User: The target is an alcohol dehydrogenase from Actinomycetes.

Target sequence: MRAIQLDRPGGPDALTVRELPAPARADGEVLIRTIASSINPVDSKTRAMAGPERLPMTLGWDLAGVVLASDHPGFSTGDRVIAMSAQFATGRGTWADIVSLPADLLAVAPASVSLSEAATLPLAGLTALQVMDRLRLTAGQTLLVTGAAGAVGGLAVQLAAHDGITVHGLVSRPEHVDAARRLGADTATDQTGELGCYDAVFDTAGVHVPQAVKDGGKYLTVGADTVPDGLASRTLDAGPNYVEQDGAGLSRLAALVDAGALRLRIGAQFPIHQSHQAHRRAEQGGLLGKVVLTF

Starting minibinder: MSLKEKIKKYIKKFFEKNPDLSSKIRKKITEALFNEFQNREGNELEKLPDSELEKKIQKKAKYVKLFFEFFGGDSDDDDFDFLFF

Predicted starting complex, target first:
Amino acid sequence: MRAIQLDRPGGPDALTVRELPAPARADGEVLIRTIASSINPVDSKTRAMAGPERLPMTLGWDLAGVVLASDHPGFSTGDRVIAMSAQFATGRGTWADIVSLPADLLAVAPASVSLSEAATLPLAGLTALQVMDRLRLTAGQTLLVTGAAGAVGGLAVQLAAHDGITVHGLVSRPEHVDAARRLGADTATDQTGELGCYDAVFDTAGVHVPQAVKDGGKYLTVGADTVPDGLASRTLDAGPNYVEQDGAGLSRLAALVDAGALRLRIGAQFPIHQSHQAHRRAEQGGLLGKVVLTF
Amino acid sequence: MSLKEKIKKYIKKFFEKNPDLSSKIRKKITEALFNEFQNREGNELEKLPDSELEKKIQKKAKYVKLFFEFFGGDSDDDDFDFLFF
């Protein structure tokens, strides 16, 4: 079976499509044929920085595919499924034709979209969902989302809008202001100077806007090095969210997609043999939607 | 025993089972667990039997340990550089 392997750290050209033995299904796991995956910044960082003791390794966190074999009552052969594999915990990269994963990482894929569209959801969706669960905002409260047109930020905007939260979006490009508004932001801007003061800030872009959180508010990030200094003394909660594997969370997200509350966005698609071009496109930025890998 | 004292007890048990952890990693695990359990699940966690609470804490501690060992635990000279998702 084909897999995208990293033999040595490097740029996109360090990735090689290799033929590997198909994995056997372990007890308590589901064997899945990959239809699509996507590229996340964590994949680019792993590619650039993986230590030699971890190599060779198959990369990838996002999975959309079809069940090949299962002894779990929740999943049958032919089921369309999604998962996030945090490969540091599972040892399983998703950029492979066949993957075996613990059943509790899986959800049935949203029925209303293609598996290529569904591949955009797991990591970005769980990040947004887990942050929104941690913020515990109620209708009428205000939220700033930075990177509001991005993969994580755009899903956070949609989740917050669905819950009746007043959402202000910050984007990096003036042409993305309308995209953030179409996702459900009540207002959006590309100008940091236009920001107000909010009950919560979700800083997905690392722009460092501590002045935008009210005293007694919450300031969450997706990276520890993006947390502004001095927030602990004046916020109820400040820090990074470390995205966790969560099949039940994916089921919640899939239901929201099928209810029309979340739109999934593909910015570009590449077959597995063009993985170099896919990585270069993802690293350029500015794309509305994720870069999808098709198997 | 208070929820905070139980959390400290079960974190300490995790560190006793993992004696080779650096002080940097122990600090990161402790911070992540208290932020998660104080801010998100406090009242619901007080309702759990002690065995279920310990299981949740051990599972979370293991996940955070593996995360930092993969991305930042091998260098004492570098602050952890977090991944943008």

Reply: Every structure and binding outcome discussed here is a computational prediction, not a measurement.

User: The binder's Lys60, in helix 3, packs against the target's Glu244 and forms a salt bridge with it. Which way does affinity move with K60G?

Reply: Sharply downward, in the prediction. No reliable bound arrangement emerges. Glycine gives up the charge pair and tends to loosen helices, and both may contribute.

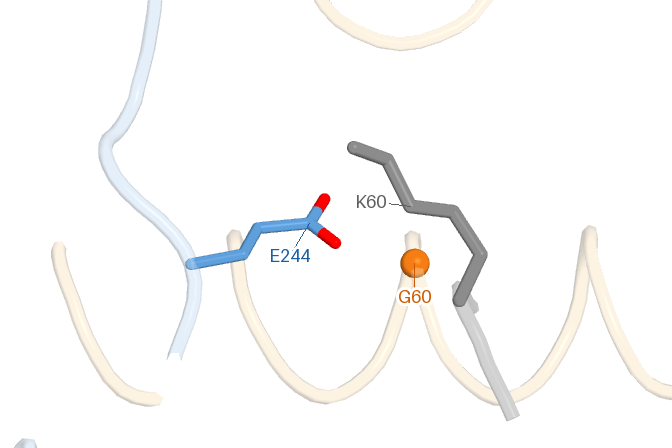
K60G beside target Glu244, with the old side chain gray, the new residue orange and the target blue. Dashes in these pictures mark polar contacts in a single prediction; the text counts only contacts that most of the models share.

User: Phe70, in the same binder helix, rests against target Thr46, Arg54, Met57 and Phe88. Classify the effect of F70L on binding.

Reply: Predicted binding decreases, and the candidate's placement becomes uncertain. Leucine is still hydrophobic, but probably cannot cover this patch as the broad ring does.

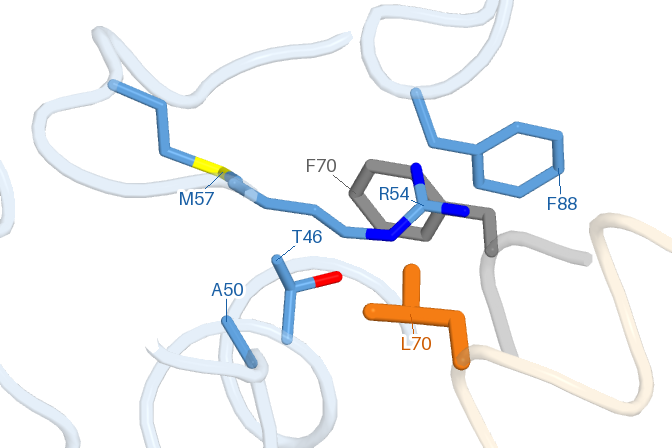
F70L among target Thr46, Arg54, Met57 and Phe88.

User: In helix 3, binder Tyr63 touches target Ala86, Phe88, Ala89, Val243 and Glu244, and hydrogen-bonds to Val243's backbone. Binder Leu66 meets target Phe88 and Ala89, binder Phe68 meets target Tyr242, and the binder's loop residue Phe84 meets target Pro41. Do Y63I, L66V, F68V and F84I together make a better or worse binder?

Reply: Neither; predicted binding stays comparable, so the parent stays. Ile63 keeps only Glu244, Val66 keeps both partners, and Val68 grazes Tyr242. Ile84 lies against target Val42 and Gly223, with a backbone hydrogen bond to Val42. Gains may offset losses, but the changes cannot be judged separately.

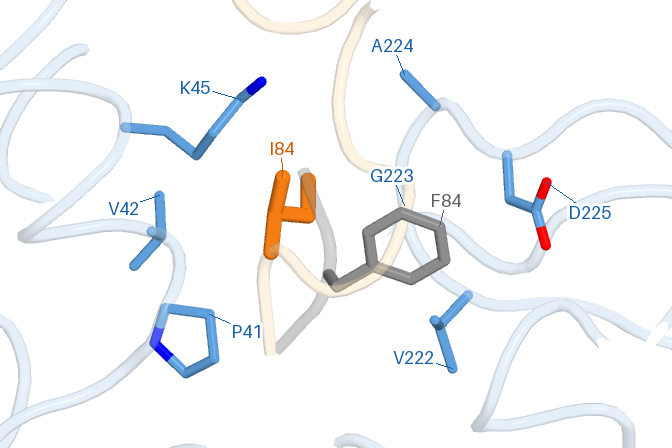
F84I near target Pro41, Val42 and Gly223.

User: Back to binder Lys60 and its salt bridge to target Glu244. Would ordering K60H give me a better binder?

Reply: No, a worse one is expected. His60 touches and hydrogen-bonds to Glu244, but the salt bridge is gone. Histidine is mostly neutral, so this result and glycine's both suggest that positive charge matters here.

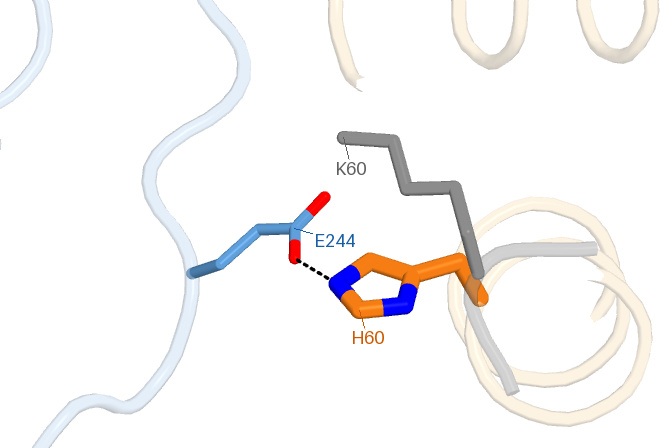
K60H beside target Glu244.

User: The binder's loop residue Arg40 only brushes target Arg136. Assess whether R40W damages binding.

Reply: It doesn't; modelled binding is about the same. Trp40 also just brushes Arg136, so its ring probably finds little to bury against. The change is not kept.

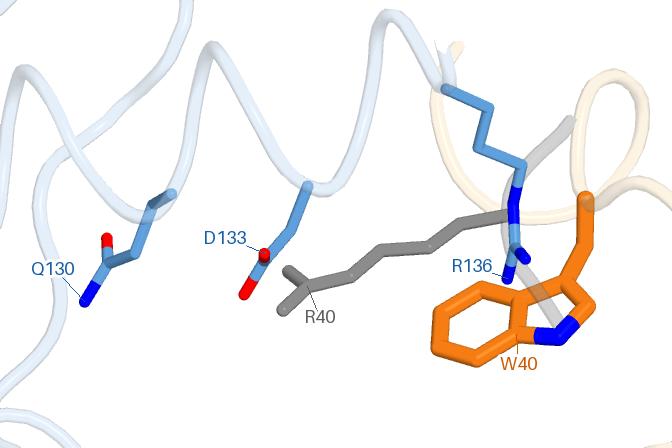
R40W near target Gln130, Asp133 and Arg136.

User: Next door, binder Asn39 leans on target Asp237. Where does affinity go with N39H?

Reply: Predicted affinity stays roughly put, and the parent remains. His39 trades that contact for a hydrogen bond from its backbone to target Arg136, apparently an even exchange.

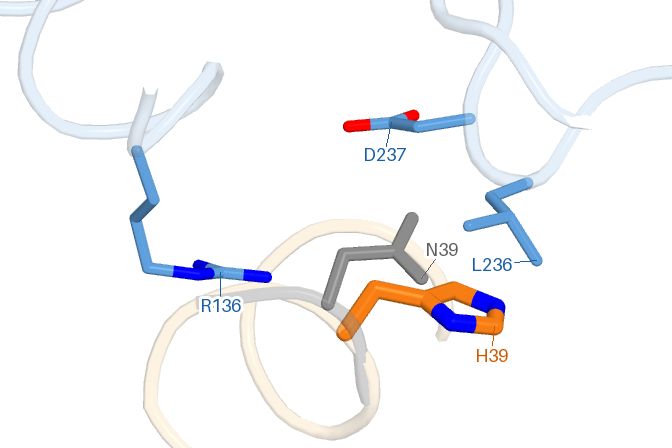
N39H near target Arg136, Leu236 and Asp237.

User: Binder Tyr63 and Phe70 both press on target Phe88 and its surroundings. In the binder's tail loop, Asp74 has no lasting contact, and Asp81 lies near the similarly negative target Asp225. Classify Y63K, F70Y, D74F and D81N together.

Reply: Computed binding is greatly decreased, with no dependable complex to inspect. Adding a charge and a hydroxyl around Phe88 could spoil hydrophobic packing, though no single change can be blamed.

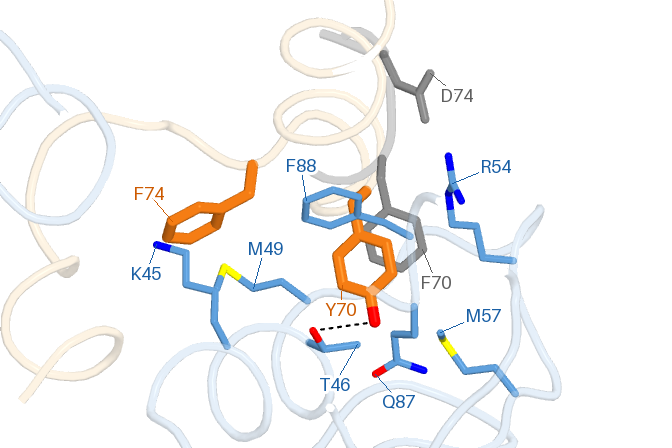
F70Y and D74F with target residues including Thr46, Arg54, Met57 and Phe88.

User: Does N39K, at the binder loop position touching target Asp237, make a better or worse binder?

Reply: Neither, by prediction, and it is not kept. Lys39 hardly reaches Asp237, so the opposite charges apparently yield no useful pairing.

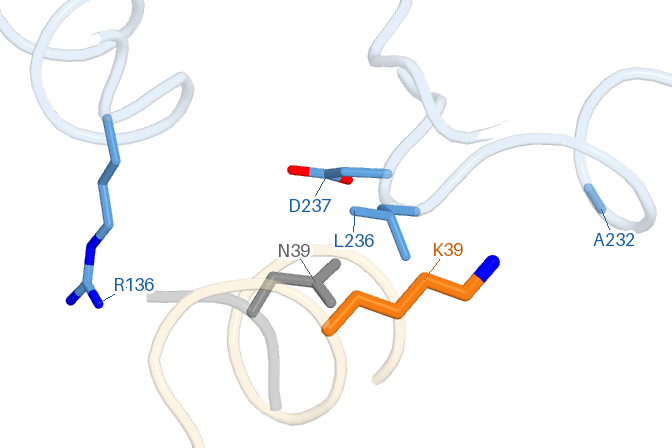
N39K near target Arg136, Leu236 and Asp237.

User: Leu83, in the binder's tail, lightly touches target Lys45 and Val222. Would ordering L83I give me a better binder?

Reply: Yes, a better one is predicted, and it becomes the parent. Ile83 only skims those residues and target Asp225, while binder Phe68 gains contact with target Ala224. The local contacts explain little; isoleucine's branching near the backbone may favor a helpful tail shape.

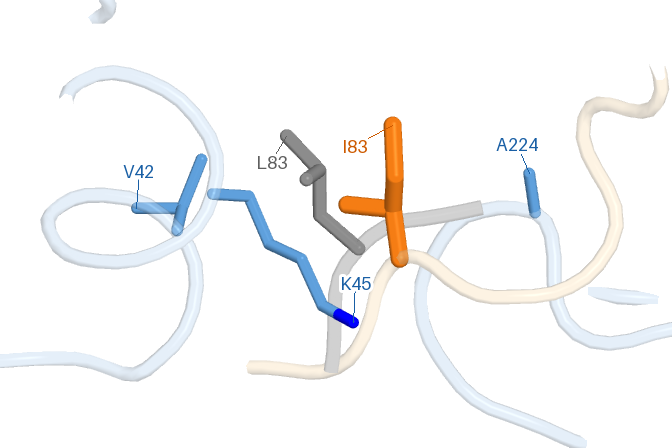
L83I near target Val42, Lys45 and Ala224.

User: In this parent, binder Asp81 touches and hydrogen-bonds to target Thr226. Does D81N damage binding?

Reply: It doesn't; predicted binding holds steady. Asn81 retains the hydrogen bond, suggesting that the charge is dispensable. The parent keeps Asp81.

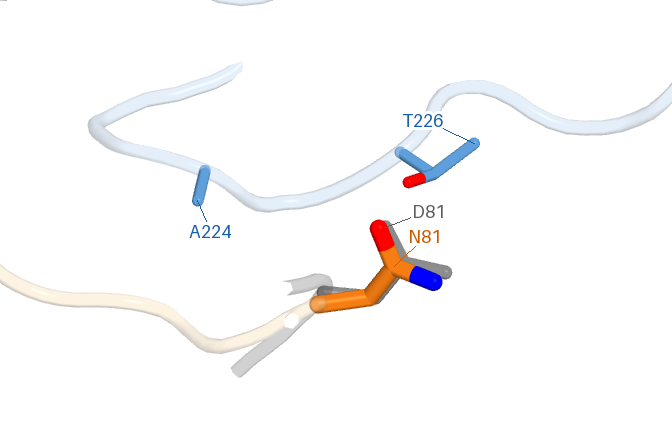
D81N near target Ala224 and Thr226.

User: Binder Tyr63, Leu66 and Phe70 gather around target Phe88, while the binder's terminal Phe85 nestles among target Val42, Trp61, Leu123, Gly223 and Val243. Which way does affinity move with Y63L, L66I, F70I and F85Y?

Reply: Far downward, as modelled, and the candidate has no convincing placement. Losing the ring at position 70 echoes F70L, and a hydroxyl may suit Phe85's nonpolar pocket poorly, but neither effect is isolated.

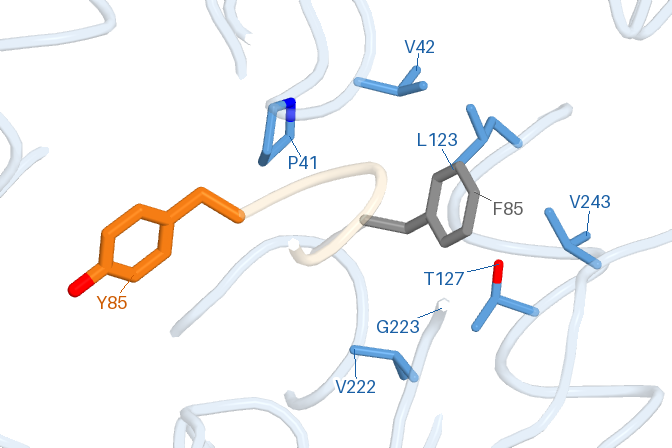
F85Y laid onto the parent's pose, among target residues including Val42, Leu123 and Val243.

User: Glu36, in binder helix 2, contacts target Arg134 but sits near the negative target Glu244. Classify the effect of E36Q.

Reply: Predicted binding is decreased. Gln36 loses Arg134 and only grazes Glu244. Binder Arg40 picks up target Arg134 and Arg136, but binder Phe67 and Phe71 lose target Ala224 and Thr46, respectively. Attraction to Arg134 may outweigh repulsion from Glu244.

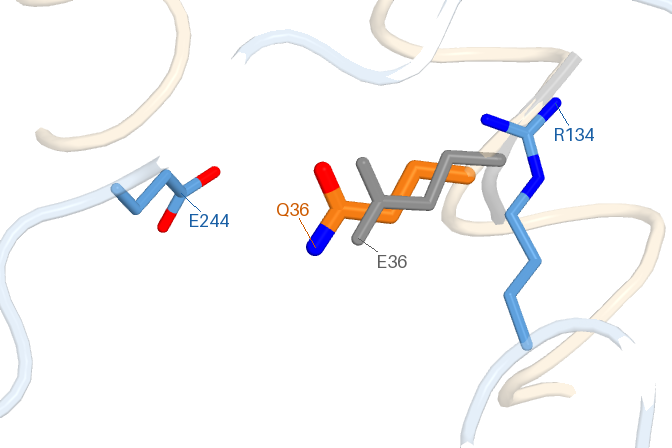
E36Q with target Arg134 and Glu244.

User: In binder helix 2, Lys28 has no steady partner, and Asn35 hydrogen-bonds to target Ala238's backbone. Binder Arg40 lies near the positive target Arg136, and binder Leu66 touches target Phe88 and Ala89. Do K28R, N35S, R40D and L66D make a better or worse binder?

Reply: A better one, by prediction, and all four enter the parent. Arg28 hydrogen-bonds to target Ala224's backbone. Ser35 keeps the Ala238 bond and adds others to target Arg134 and Asp237. Asp40 has no stable contact, and Asp66 retains Phe88. New hydrogen bonds and relief of repulsion plausibly help, but the credit belongs to the group.

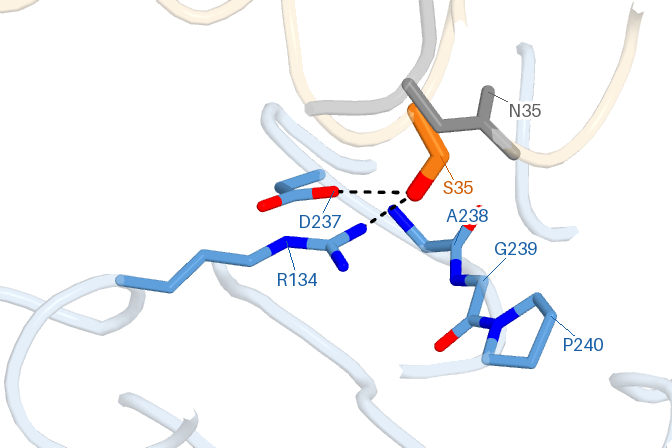
N35S near target Arg134, Asp237 and Ala238.

User: Binder Glu36 touches target Arg134, and the binder's loop residue Glu41 engages target Arg136 and salt-bridges to target Lys218. Binder Tyr63 contacts target Phe88 and Tyr242 through Glu244, and binder Ile83 meets target Ala205, Gly206 and Asp225. Would ordering E36Q, E41N, Y63F and I83F together give me a better binder?

Reply: No, a worse one is predicted. Gln36 and Phe83 keep those contacts, but Asn41 loses the salt bridge and a backbone hydrogen bond to Arg136. Phe63 gains target Ala86 but loses Val243, hydrogen bond included, and Glu244. Lost polar interactions may be responsible, and E36Q is already unfavorable alone, but each change's share is unknown.

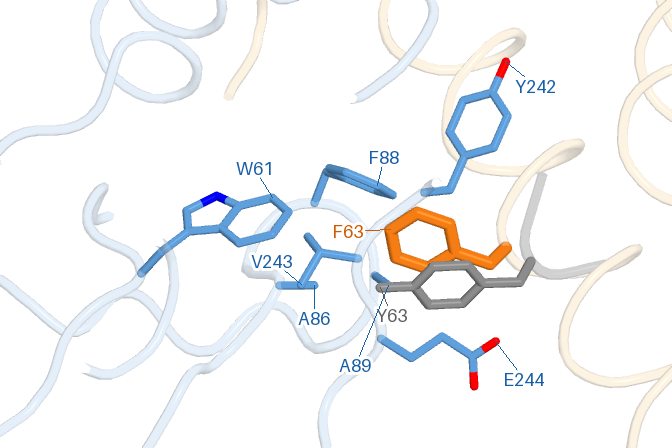
Y63F among target residues including Ala86, Phe88, Tyr242 and Val243.

User: Binder Asp81 now only skims target Ala224, Asp225 and Thr226. Assess whether D81Y damages binding.

Reply: It doesn't; computed binding is about level, and the parent stands. Tyr81 just grazes Asp225. As with D81N, this side chain seems to contribute little.

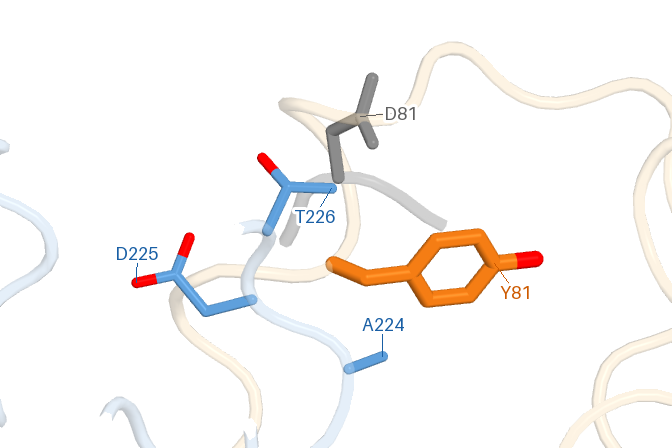
D81Y near target Ala224, Asp225 and Thr226.

User: Phe67, in binder helix 3, sits against target Phe88, Ala224 and Tyr242. Where does affinity go with F67Y?

Reply: Downward, in the model. Tyr67 keeps both aromatic partners but loses Ala224, as do binder Arg28 and Phe68. The added hydroxyl probably fits poorly and nudges that target loop away.

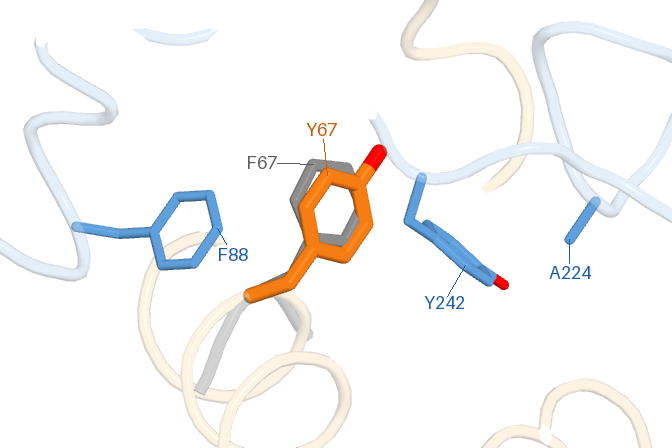
F67Y with target Phe88, Ala224 and Tyr242.

User: Val64, also in binder helix 3, touches target Tyr242. Classify the effect of V64L.

Reply: Predicted binding is increased, and the change is kept. Leu64 still meets Tyr242, perhaps covering its ring better with the longer side chain. Binder Lys60 and Tyr63 regain packing against target Glu244 and Ala89, respectively, and binder Ser35's backbone bonds to target Arg134. Some contacts go, including the hydrogen bonds from binder Arg28 to target Ala224 and from Ser35 to target Asp237.

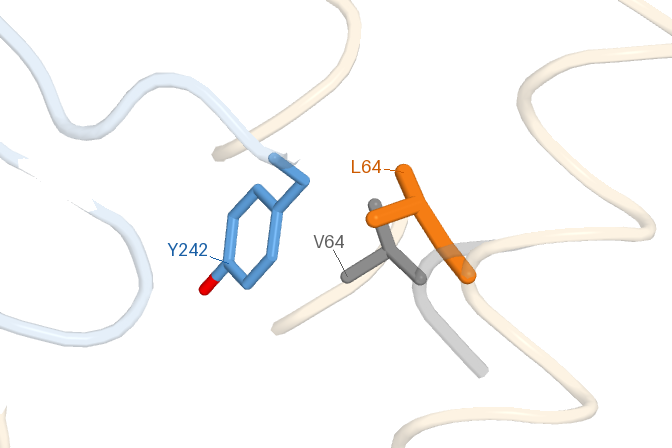
V64L beside target Tyr242.

User: Which design is best overall, and what does this target want from a binder?

Reply: The best carries K28R, N35S, R40D, V64L, L66D and L83I. It is predicted to bind far better than the start, with a confidently modelled interface.

Final sequence: MSLKEKIKKYIKKFFEKNPDLSSKIRKRITEALFSEFQNDEGNELEKLPDSELEKKIQKKAKYLKDFFEFFGGDSDDDDFDFIFF

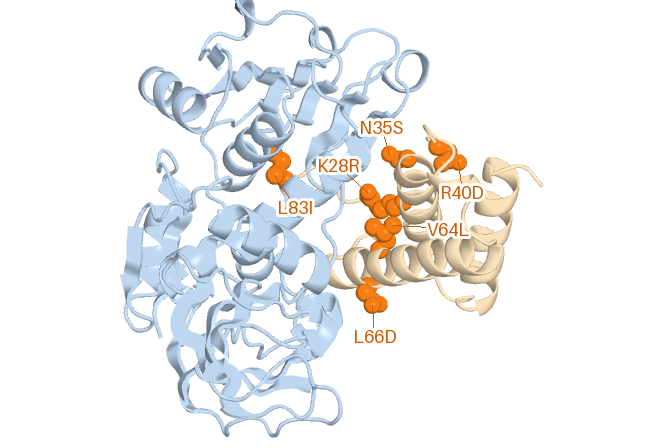
The final complex, with the target pale blue, the binder pale orange and side chains that differ from the start as orange spheres.

The predictions favor a hydrophobic face on binder helix 3 against target Phe88 and Tyr242, with phenylalanine at 67 and 70 and leucine at 64. Binder Tyr63 adds packing and a hydrogen bond, though one combination tolerates isoleucine there. In the binder's tail, they favor isoleucine over leucine at 83, while Phe85, never changed alone, fills the pocket around target Val42, Trp61 and Leu123.

Around this core, they favor complementary charges: binder Lys60 for target Glu244, and binder Glu36, possibly for target Arg134, although that contact is absent from the final model. Binder Ser35's hydrogen bonds and Glu41's salt bridge have support only from combined changes. Binder positions 39, 40 and 81 tolerate the single changes tried.

The predictions argue against neutralizing binder positions 36 or 60, shrinking Phe70 to an aliphatic side chain, or adding a hydroxyl to Phe67.